The binder covers a surface of helices, strands and loops on a putative gamma-glutamylcyclotransferase from a Deltaproteobacteria bacterium. Nothing here is tested at the bench: all structures and effects on binding are model predictions.

Target sequence: MTGALFVYGTLMSEAVMRSLTGRGFPRRRATLLGYGCGVSDAGYPFITPRTGGHVEGLLVEGLDAESLRRLDRYEDEGRLYLRRSVEVLADGGRIACDTYVGNLAVLRPVATAG

Starting minibinder, 93 residues: HLVLDLRTFRYEFEDRPELRPEGVTSLTLIMSDGEVKTFDLENPEHREAFLDLMAQIIFSKETREEWKRQGISDEQLVRVAINQIIRVFDALQ

Predicted structure:
Amino acid sequence: MTGALFVYGTLMSEAVMRSLTGRGFPRRRATLLGYGCGVSDAGYPFITPRTGGHVEGLLVEGLDAESLRRLDRYEDEGRLYLRRSVEVLADGGRIACDTYVGNLAVLRPVATAG
Amino acid sequence: HLVLDLRTFRYEFEDRPELRPEGVTSLTLIMSDGEVKTFDLENPEHREAFLDLMAQIIFSKETREEWKRQGISDEQLVRVAINQIIRVFDALQ
């Protein structure tokens, strides 16, 4: 009935979440282990698996199915991002949830100066 | 000059330079509570202040610091932040 989502970009904004879904949800700080965060050449932040990496963000809980469908539409799930099951650290415990990982077929890392 | 209105999710490029973040040198945010903040994006201290604000709103400070370790400049990060805000505003229209 309800789901949980680890967010690390624009969805960390309570205002954005309310505007997209029409409601607010409980949120708390969380850490996703085993992932690293990059940015694409088009300016999209994204995460992918990375041994020894971690990403800081928020765990959003209590998401109803309609809200998740709206968030999937916003993230262009299946093309730009892919929703995956992960485990995050929150309040000293491990919590199962989903997150949006980057689709590397579409998101190309930005070039760096070196 | 770019104006971003967080109350209405509207934005405006005054000089109309193809609506590209790389062309923006100054920026005004209208916050949810009506507070207005203006940034000169050619001023490094203003860029830092803008990015500090965005870390609290859009992505964590930890993510910003990781990107800096990857060699991504504050100037590039400003462009990322502007692009993400515009993406949000477009999605809400």
């Amino acid at each position: 009935m309800t789901g949980a989502l680890f967010v690390y970009g624009t969805l960390m904004s309570e205002a954005v979440m309310r505007s997209l879904t029409g409601r607010g949800f409980p949120r708390r700080r969380a850490t996703l282990l085993g992932y690293g965060c990059g940015v694409s050449d088009a300016g999209y932040p994204f995460i992918t698996p990375r041994t020894g990496g971690h990403v800081e963000g928020l765990l959003v809980e209590g998401l109803d199915a309609e809200s998740l469908r709206r968030l999937d539409r916003y993230e262009d799930e299946g093309r730009l991002y892919l929703r995956r099951s992960v485990e995050v650290l929150a309040d000293g415990g491990r919590i199962a949830c989903d997150t949006y990982v980057g689709n590397l077929a579409v998101l190309r890392p930005v070039a760096t100066a070196g | 000059h770019l104006v971003l209105d967080l109350r209405t999710f509207r934005y405006e490029f005054e000089d109309r330079p193809e609506l590209r973040p790389e062309g923006v040198t100054s920026l005004t945010l209208i916050m949810s509570d009506g507070e207005v903040k203006t940034f000169d994006l050619e001023n490094p201290e203003h860029r830092e202040a803008f990015l500090d604000l965005m870390a609290q709103i859009i992505f964590s400070k930890e993510t910003r610091e990781e990107w800096k370790r990857q060699g991504i400049s504050d100037e590039q990060l400003v462009r990322v932040a502007i692009n993400q805000i515009i993406r949000v505003f477009d999605a809400l229209q």

Each trial makes replacements in the baseline, the best design so far, and is compared with it. Replaced residues are always the binder's, and the partners they touch are the target's.

Q: Trial 1 makes E62→Q, I72→V and R87→Q. E62 in helix 2 pairs with target R29, and loop residue I72 rests on V39 and V110. R87 in helix 3 lies against Y44 and Y74, hydrogen-bonds to Y74's backbone and pairs with E75. Is affinity gained or lost?

A: The model predicts a loss. Both salt bridges disappear and V72 only grazes its partners. Q87 hydrogen-bonds to Y44 but lacks arginine's reach and charge, a possible cause.

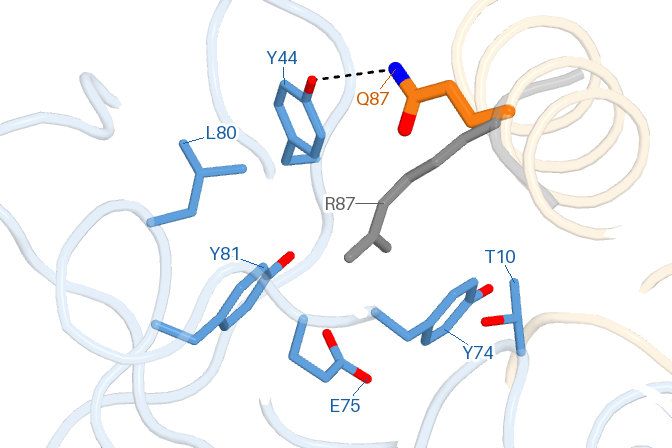
R87→Q near target Y44, Y74 and E75, with the old side chain gray, the new one orange and target residues blue. In every panel, a dashed line is a polar contact in that particular model; a bond that most other predictions lack is treated as absent in the text.

Q: Trial 2 makes E62→Q, N83→I and A91→S. E62 pairs with target R29; in helix 3, N83 skims A42 and G43, and A91 meets Y74. Would binding suffer?

A: No, predicted binding improves, and this becomes the baseline. Q62 trades the salt bridge for hydrogen bonds to the backbones of target H54 and E56, I83 settles against G43, and S91 stays against Y74. Glutamine can donate hydrogen bonds, which may suit that strand, though the credit is shared.

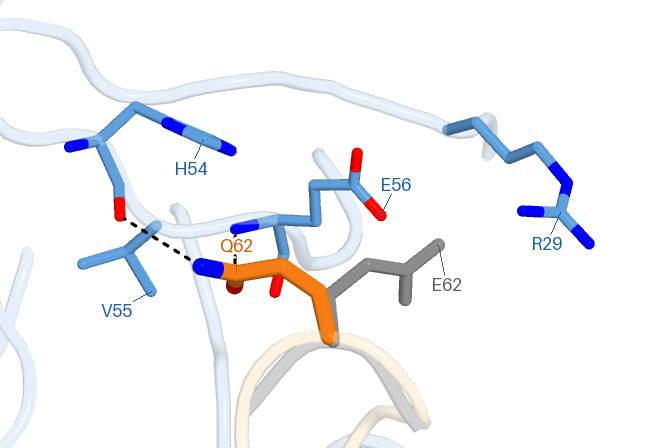
E62→Q near target R29, H54 and E56.

Q: Trial 3 makes E66→K, I83→Y and Q84→M. E66 in helix 2 pairs with target R50, and I83 touches G43. Q84 in helix 3 fits against T10 and P45 and hydrogen-bonds to G43's backbone. What happens to affinity?

A: Predicted affinity falls sharply, with no reliable bound arrangement. Lysine could repel R50, and methionine cannot replace glutamine's hydrogen bond.

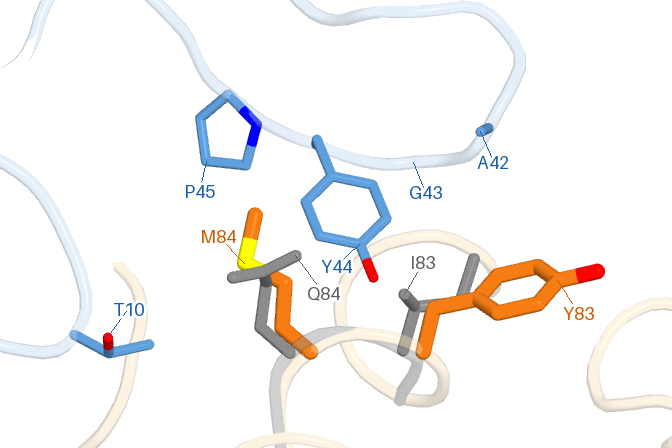
Q84→M and I83→Y, overlaid on the baseline pose, near target T10, G43 and P45.

Q: Trial 4 makes I58→A, Q84→N and R87→Q. I58 in helix 1 contacts target T10, Q84 bonds to G43, and R87 holds Y74 and E75. Is binding unchanged?

A: No, computed binding drops steeply, and the model cannot place the binder with confidence. Asparagine keeps the amide but may be too short to reach G43, and the charge facing E75 is gone.

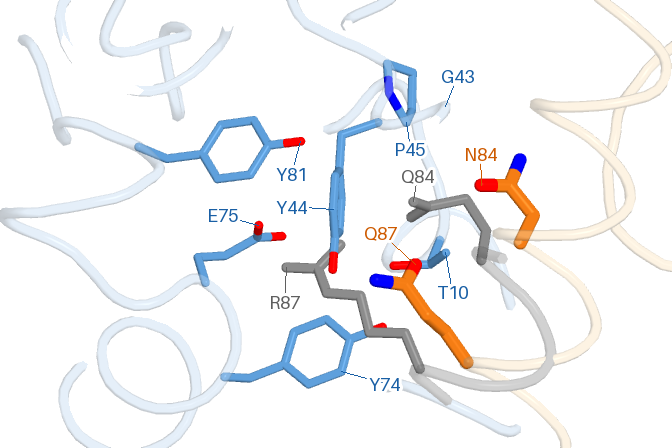
R87→Q and Q84→N near target G43, Y74 and E75.

Q: Trial 5 makes T63→V, R87→K and S91→R. T63 in helix 2 touches target C37, R87 engages Y44, Y74 and E75, and S91 meets Y74. Is this deleterious?

A: Yes, in the prediction. V63 and R91 keep their partners, but K87 retains only its packing against Y74. Charge alone seems insufficient, perhaps because arginine's broad guanidinium group can make several bonds at once.

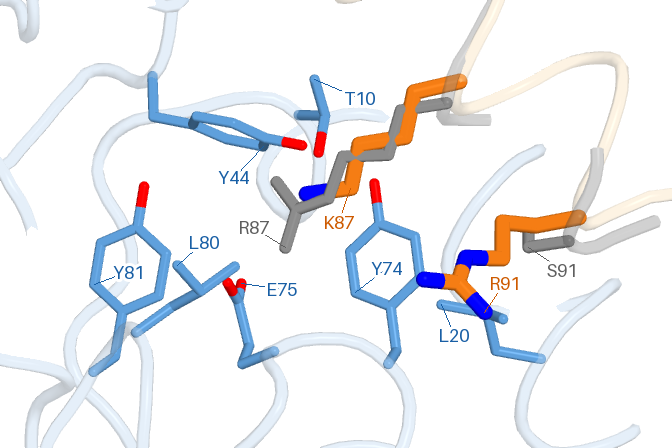
R87→K and S91→R near target Y44, Y74 and E75.

Q: Trial 6 makes I58→A, T63→A and I72→V, which face target T10, C37 and the V39/V110 pair respectively. In short, what is the expected effect?

A: Binding is expected to improve, and all three enter the baseline. A58 only brushes T10, A63 and V72 keep their partners, and binder S91's backbone gains a hydrogen bond to target S19. Smaller side chains may seat better. I58→A and I72→V each appeared in a losing trial, so a replacement's companions matter.

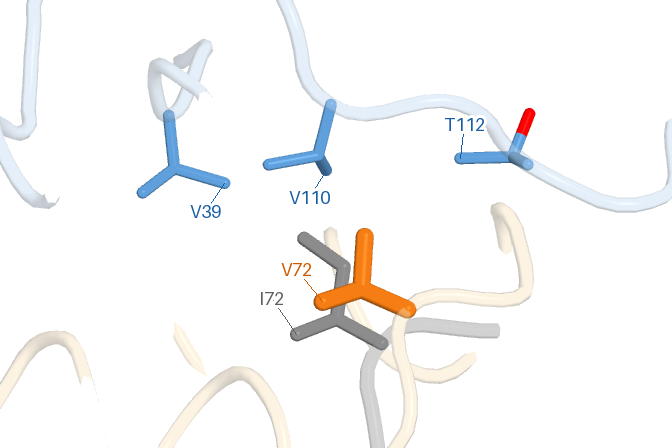
I72→V near target V39, V110 and T112.

Q: Trial 7 makes S60→A, R79→Q and I83→P. Loop residue S60 skims target Y8, M12 and E56, R79 in helix 3 bonds to D41's backbone, and I83 touches G43. Is affinity gained or lost?

A: Much is lost, the model predicts. The binder repositions, A60 just grazes Y8, and Q79 and P83 have no lasting partners. Proline may distort helix 3.

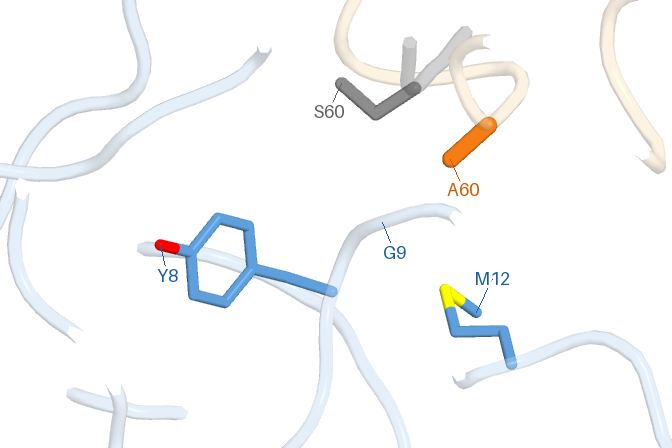
S60→A near target Y8, G9 and M12, with the old binder overlaid on the new pose.

Q: Trial 8 makes A63→T, E66→R and I83→T, whose present partners are target C37, R50 and G43 respectively. Would binding suffer?

A: Yes, predicted binding suffers badly. The binder moves, both threonines make only glancing contact, and R66 takes up C37 while binder W67 loses it. Giving up the charge pair with R50 may contribute.

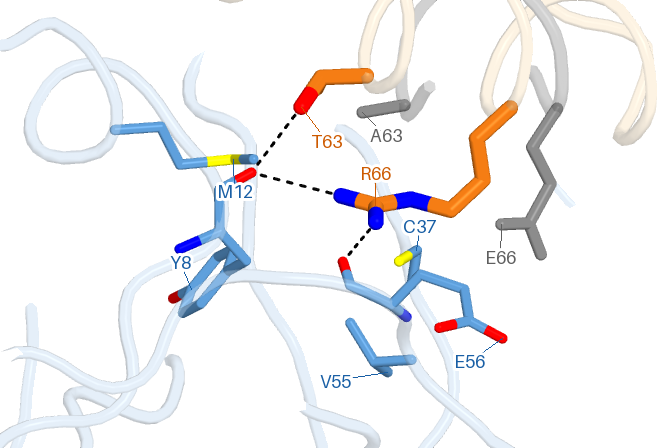
E66→R and A63→T near target Y8 and C37, with the old binder overlaid on the new pose.

Q: Trial 9 makes E66→L, Q70→F and Q84→L. E66 pairs with target R50, Q70 in helix 2 skims C37, R50 and T112, and Q84 bonds to G43. What does this do to affinity?

A: It greatly reduces predicted affinity, leaving no trustworthy pose. Greasy side chains can supply neither the salt bridge nor the hydrogen bond, a likely cost.

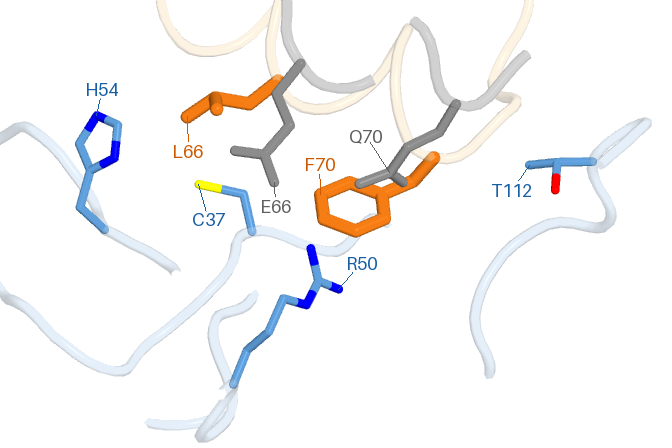
Q70→F and E66→L, overlaid on the baseline pose, near target C37, R50 and T112.

Q: Trial 10 makes A58→L, F59→V and E66→S. A58 brushes target G9, T10 and P45, loop residue F59 brushes Y8 and M12, and E66 pairs with R50. Is binding unchanged?

A: No, modelled binding goes far down. L58 grazes target S13 and V16, while V59 and S66 lose touch. Even without a charge reversal, removing E66 may be costly.

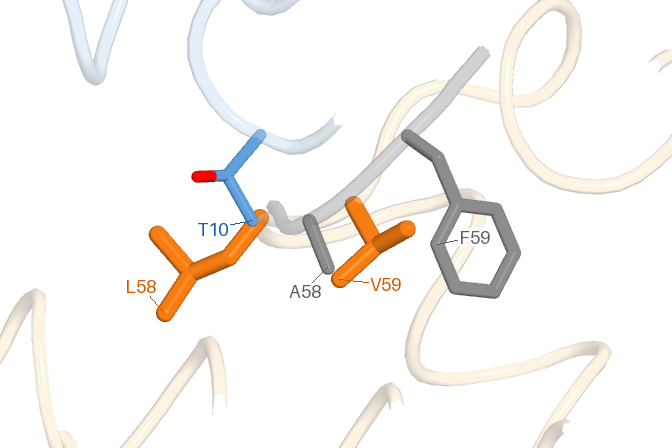
A58→L and F59→V near target T10, with the old binder overlaid on the new pose.

Q: Trial 11 makes F59→I, E66→T and V80→A. F59 skims target Y8 and M12, E66 pairs with R50, and V80 in helix 3 nestles against V39, G43 and P45. Is this deleterious?

A: Yes, strongly so by prediction. I59 loses contact, T66 meets C37 instead of R50, and A80 scarcely reaches V39 and G43. Alanine probably underfills this nonpolar patch.

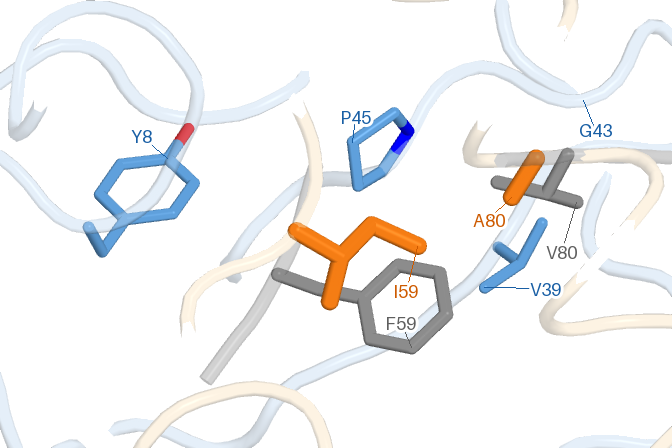
V80→A and F59→I near target Y8, V39, G43 and P45.

Q: Trial 12 makes I57→N, V80→I and I83→R. I57 in helix 1 grazes target G9 and T10, V80 covers V39, G43 and P45, and I83 touches G43. What effect is expected?

A: Binding is expected to diminish greatly. N57 still grazes T10, I80 loses P45, and R83 takes over binder R79's bond to target D41. With alanine also faring poorly, valine may be the size that fits position 80.

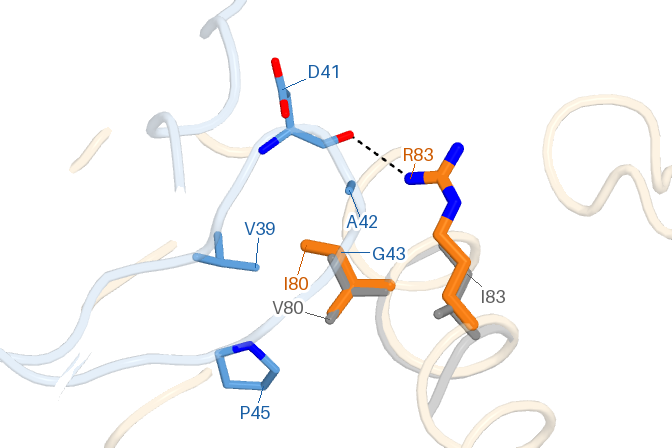
V80→I and I83→R near target V39, D41, G43 and P45.

Q: Trial 13 makes I57→V, A58→T and R87→Q. I57 and A58 lightly touch target G9 and T10, while R87 holds Y44, Y74 and E75. Is affinity gained or lost?

A: A large loss is predicted, and the binder's placement becomes uncertain. Losing arginine's network is again a plausible reason.

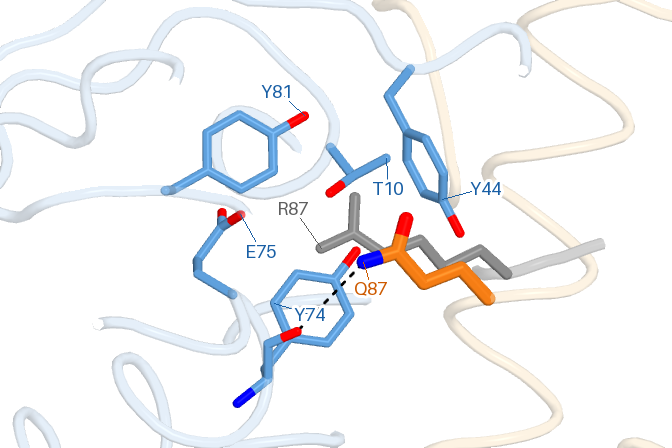
R87→Q near target Y44, Y74 and E75.

Q: Trial 14 makes H1→N, E12→D and Q76→A. H1 at the chain's start and E12 in strand 2 have no regular target partners, and Q76 in helix 3 skims V110 and A111. Would binding suffer?

A: No, it is predicted to improve, giving a new baseline. None of the new residues holds the target, although binder F59 now rests on target P45. The contacts do not clearly explain the gain.

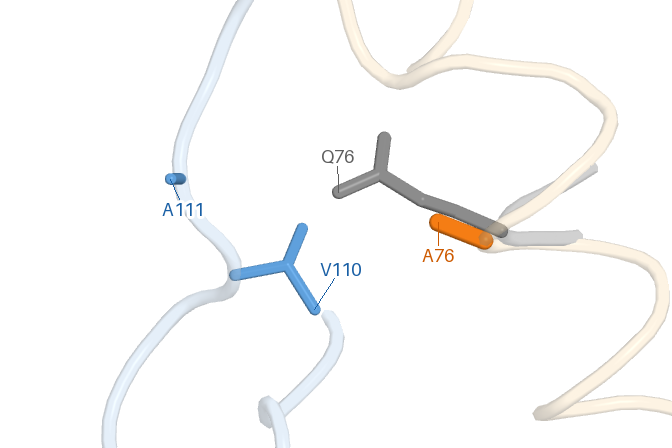
Q76→A near target V110 and A111.

Q: Trial 15 makes F59→L, W67→Y and I83→L. F59 rests on target P45, and I83 now only skims A42 and G43. W67 in helix 2 spans C37, G38, V39 and P45 and hydrogen-bonds to C37's backbone. What happens to affinity?

A: Computed affinity plunges, and no dependable complex emerges. Tyrosine's single ring probably cannot cover what tryptophan's two rings do.

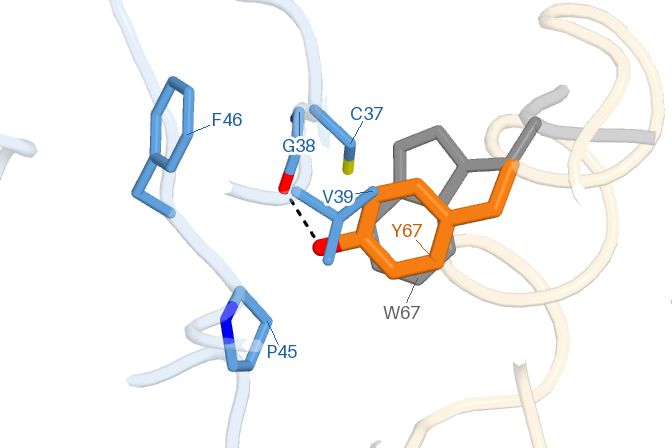
W67→Y near target C37, G38, V39 and P45.

Q: Trial 16 makes W67→F, Q70→W and V72→P. W67 covers target C37, G38, V39 and P45, Q70 grazes C37, R50 and T112, and V72 meets V39 and V110. Is binding unchanged?

A: No, predicted binding is far weaker, with the pose in doubt. Phenylalanine is smaller than tryptophan and has no hydrogen-bond donor, though the other replacements may also hurt.

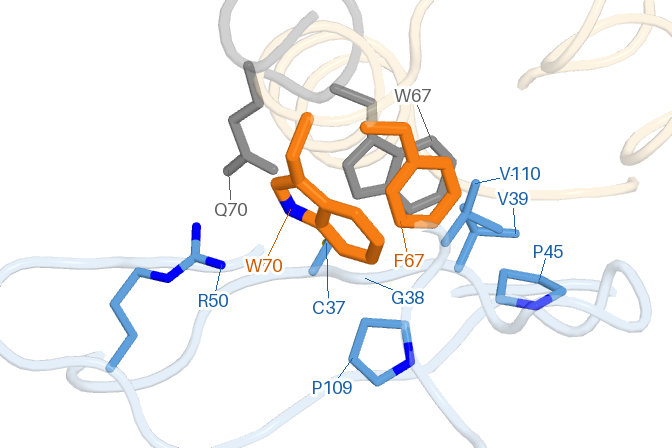
W67→F and Q70→W near target C37, V39, P45 and R50.

Q: Trial 17 makes Q70→N, Q84→V and R87→L. Q70 skims target C37, R50 and T112, Q84 bonds to G43, and R87 bonds to Y74 and E75. Is this deleterious?

A: Yes, severely in the model, which finds no convincing fit. Valine and leucine cannot make the polar bonds that seem to secure helix 3.

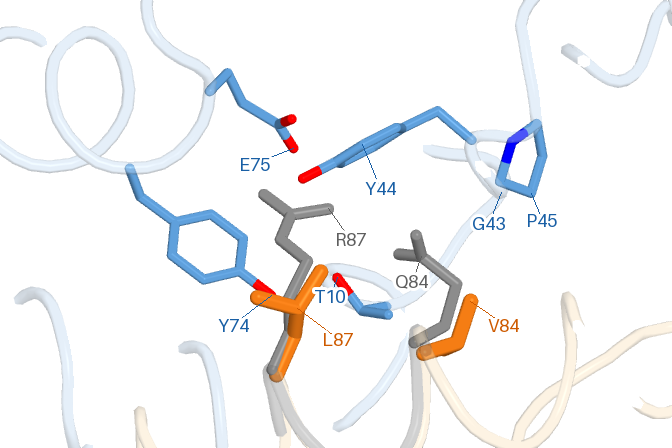
R87→L and Q84→V, overlaid on the baseline pose, near target G43, Y74 and E75.

Q: Trial 18 makes F59→M, V88→K and S91→T. F59 rests on target P45, V88 in helix 3 sits against T10 and V16, and S91's backbone bonds to S19. What should we expect?

A: Much weaker binding is expected. The binder slides, M59 and T91 make only light contacts, and binder Q62 loses its hydrogen bonds. K88 bonds to target S19, but a long, charged side chain probably suits valine's snug site poorly.

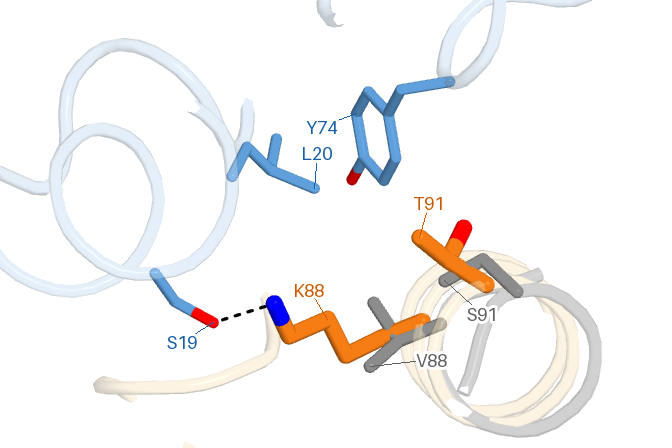
S91→T and V88→K near target S19, L20 and Y74, with the old binder overlaid on the new pose.

The best design comes from trial 14 and carries H1→N, E12→D, I58→A, E62→Q, T63→A, I72→V, Q76→A, N83→I and A91→S. It is predicted to bind far better than the start, with a confidently modelled interface.

Final sequence: NLVLDLRTFRYDFEDRPELRPEGVTSLTLIMSDGEVKTFDLENPEHREAFLDLMAQIAFSKQAREEWKRQGVSDEALVRVAIIQIIRVFDSLQ

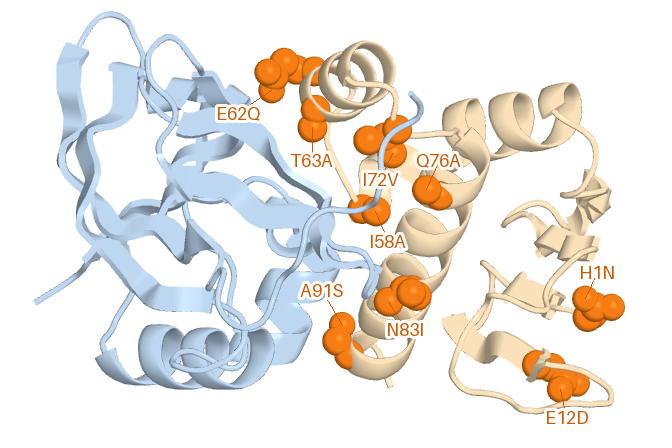
The final complex, target pale blue and binder pale orange, with side chains changed from the start as orange spheres.

What does this target want? Since no replacement is tested alone, each preference is an inference. In helix 2, the predictions favor tryptophan at 67 across target C37, G38, V39 and P45, glutamine at 62 bonding to the H54 and E56 backbones, and small alanine at 63 against C37. Glutamate at 66 is worth keeping, as every trial replacing it fares much worse, although its salt bridge with R50 is not among the final design's main contacts. In the loops, they favor phenylalanine at 59 on target P45 and valine at 72 on V39 and V110.

In helix 3, they favor glutamine at 84 for target G43's backbone, arginine at 87 for Y44, Y74 and E75, and compact valines at 80, against V39 and P45, and at 88, against T10 and V16. They disfavor shrinking W67, making 84 or 87 shorter or nonpolar, resizing V80, and putting a charge at 88 or a proline within helix 3.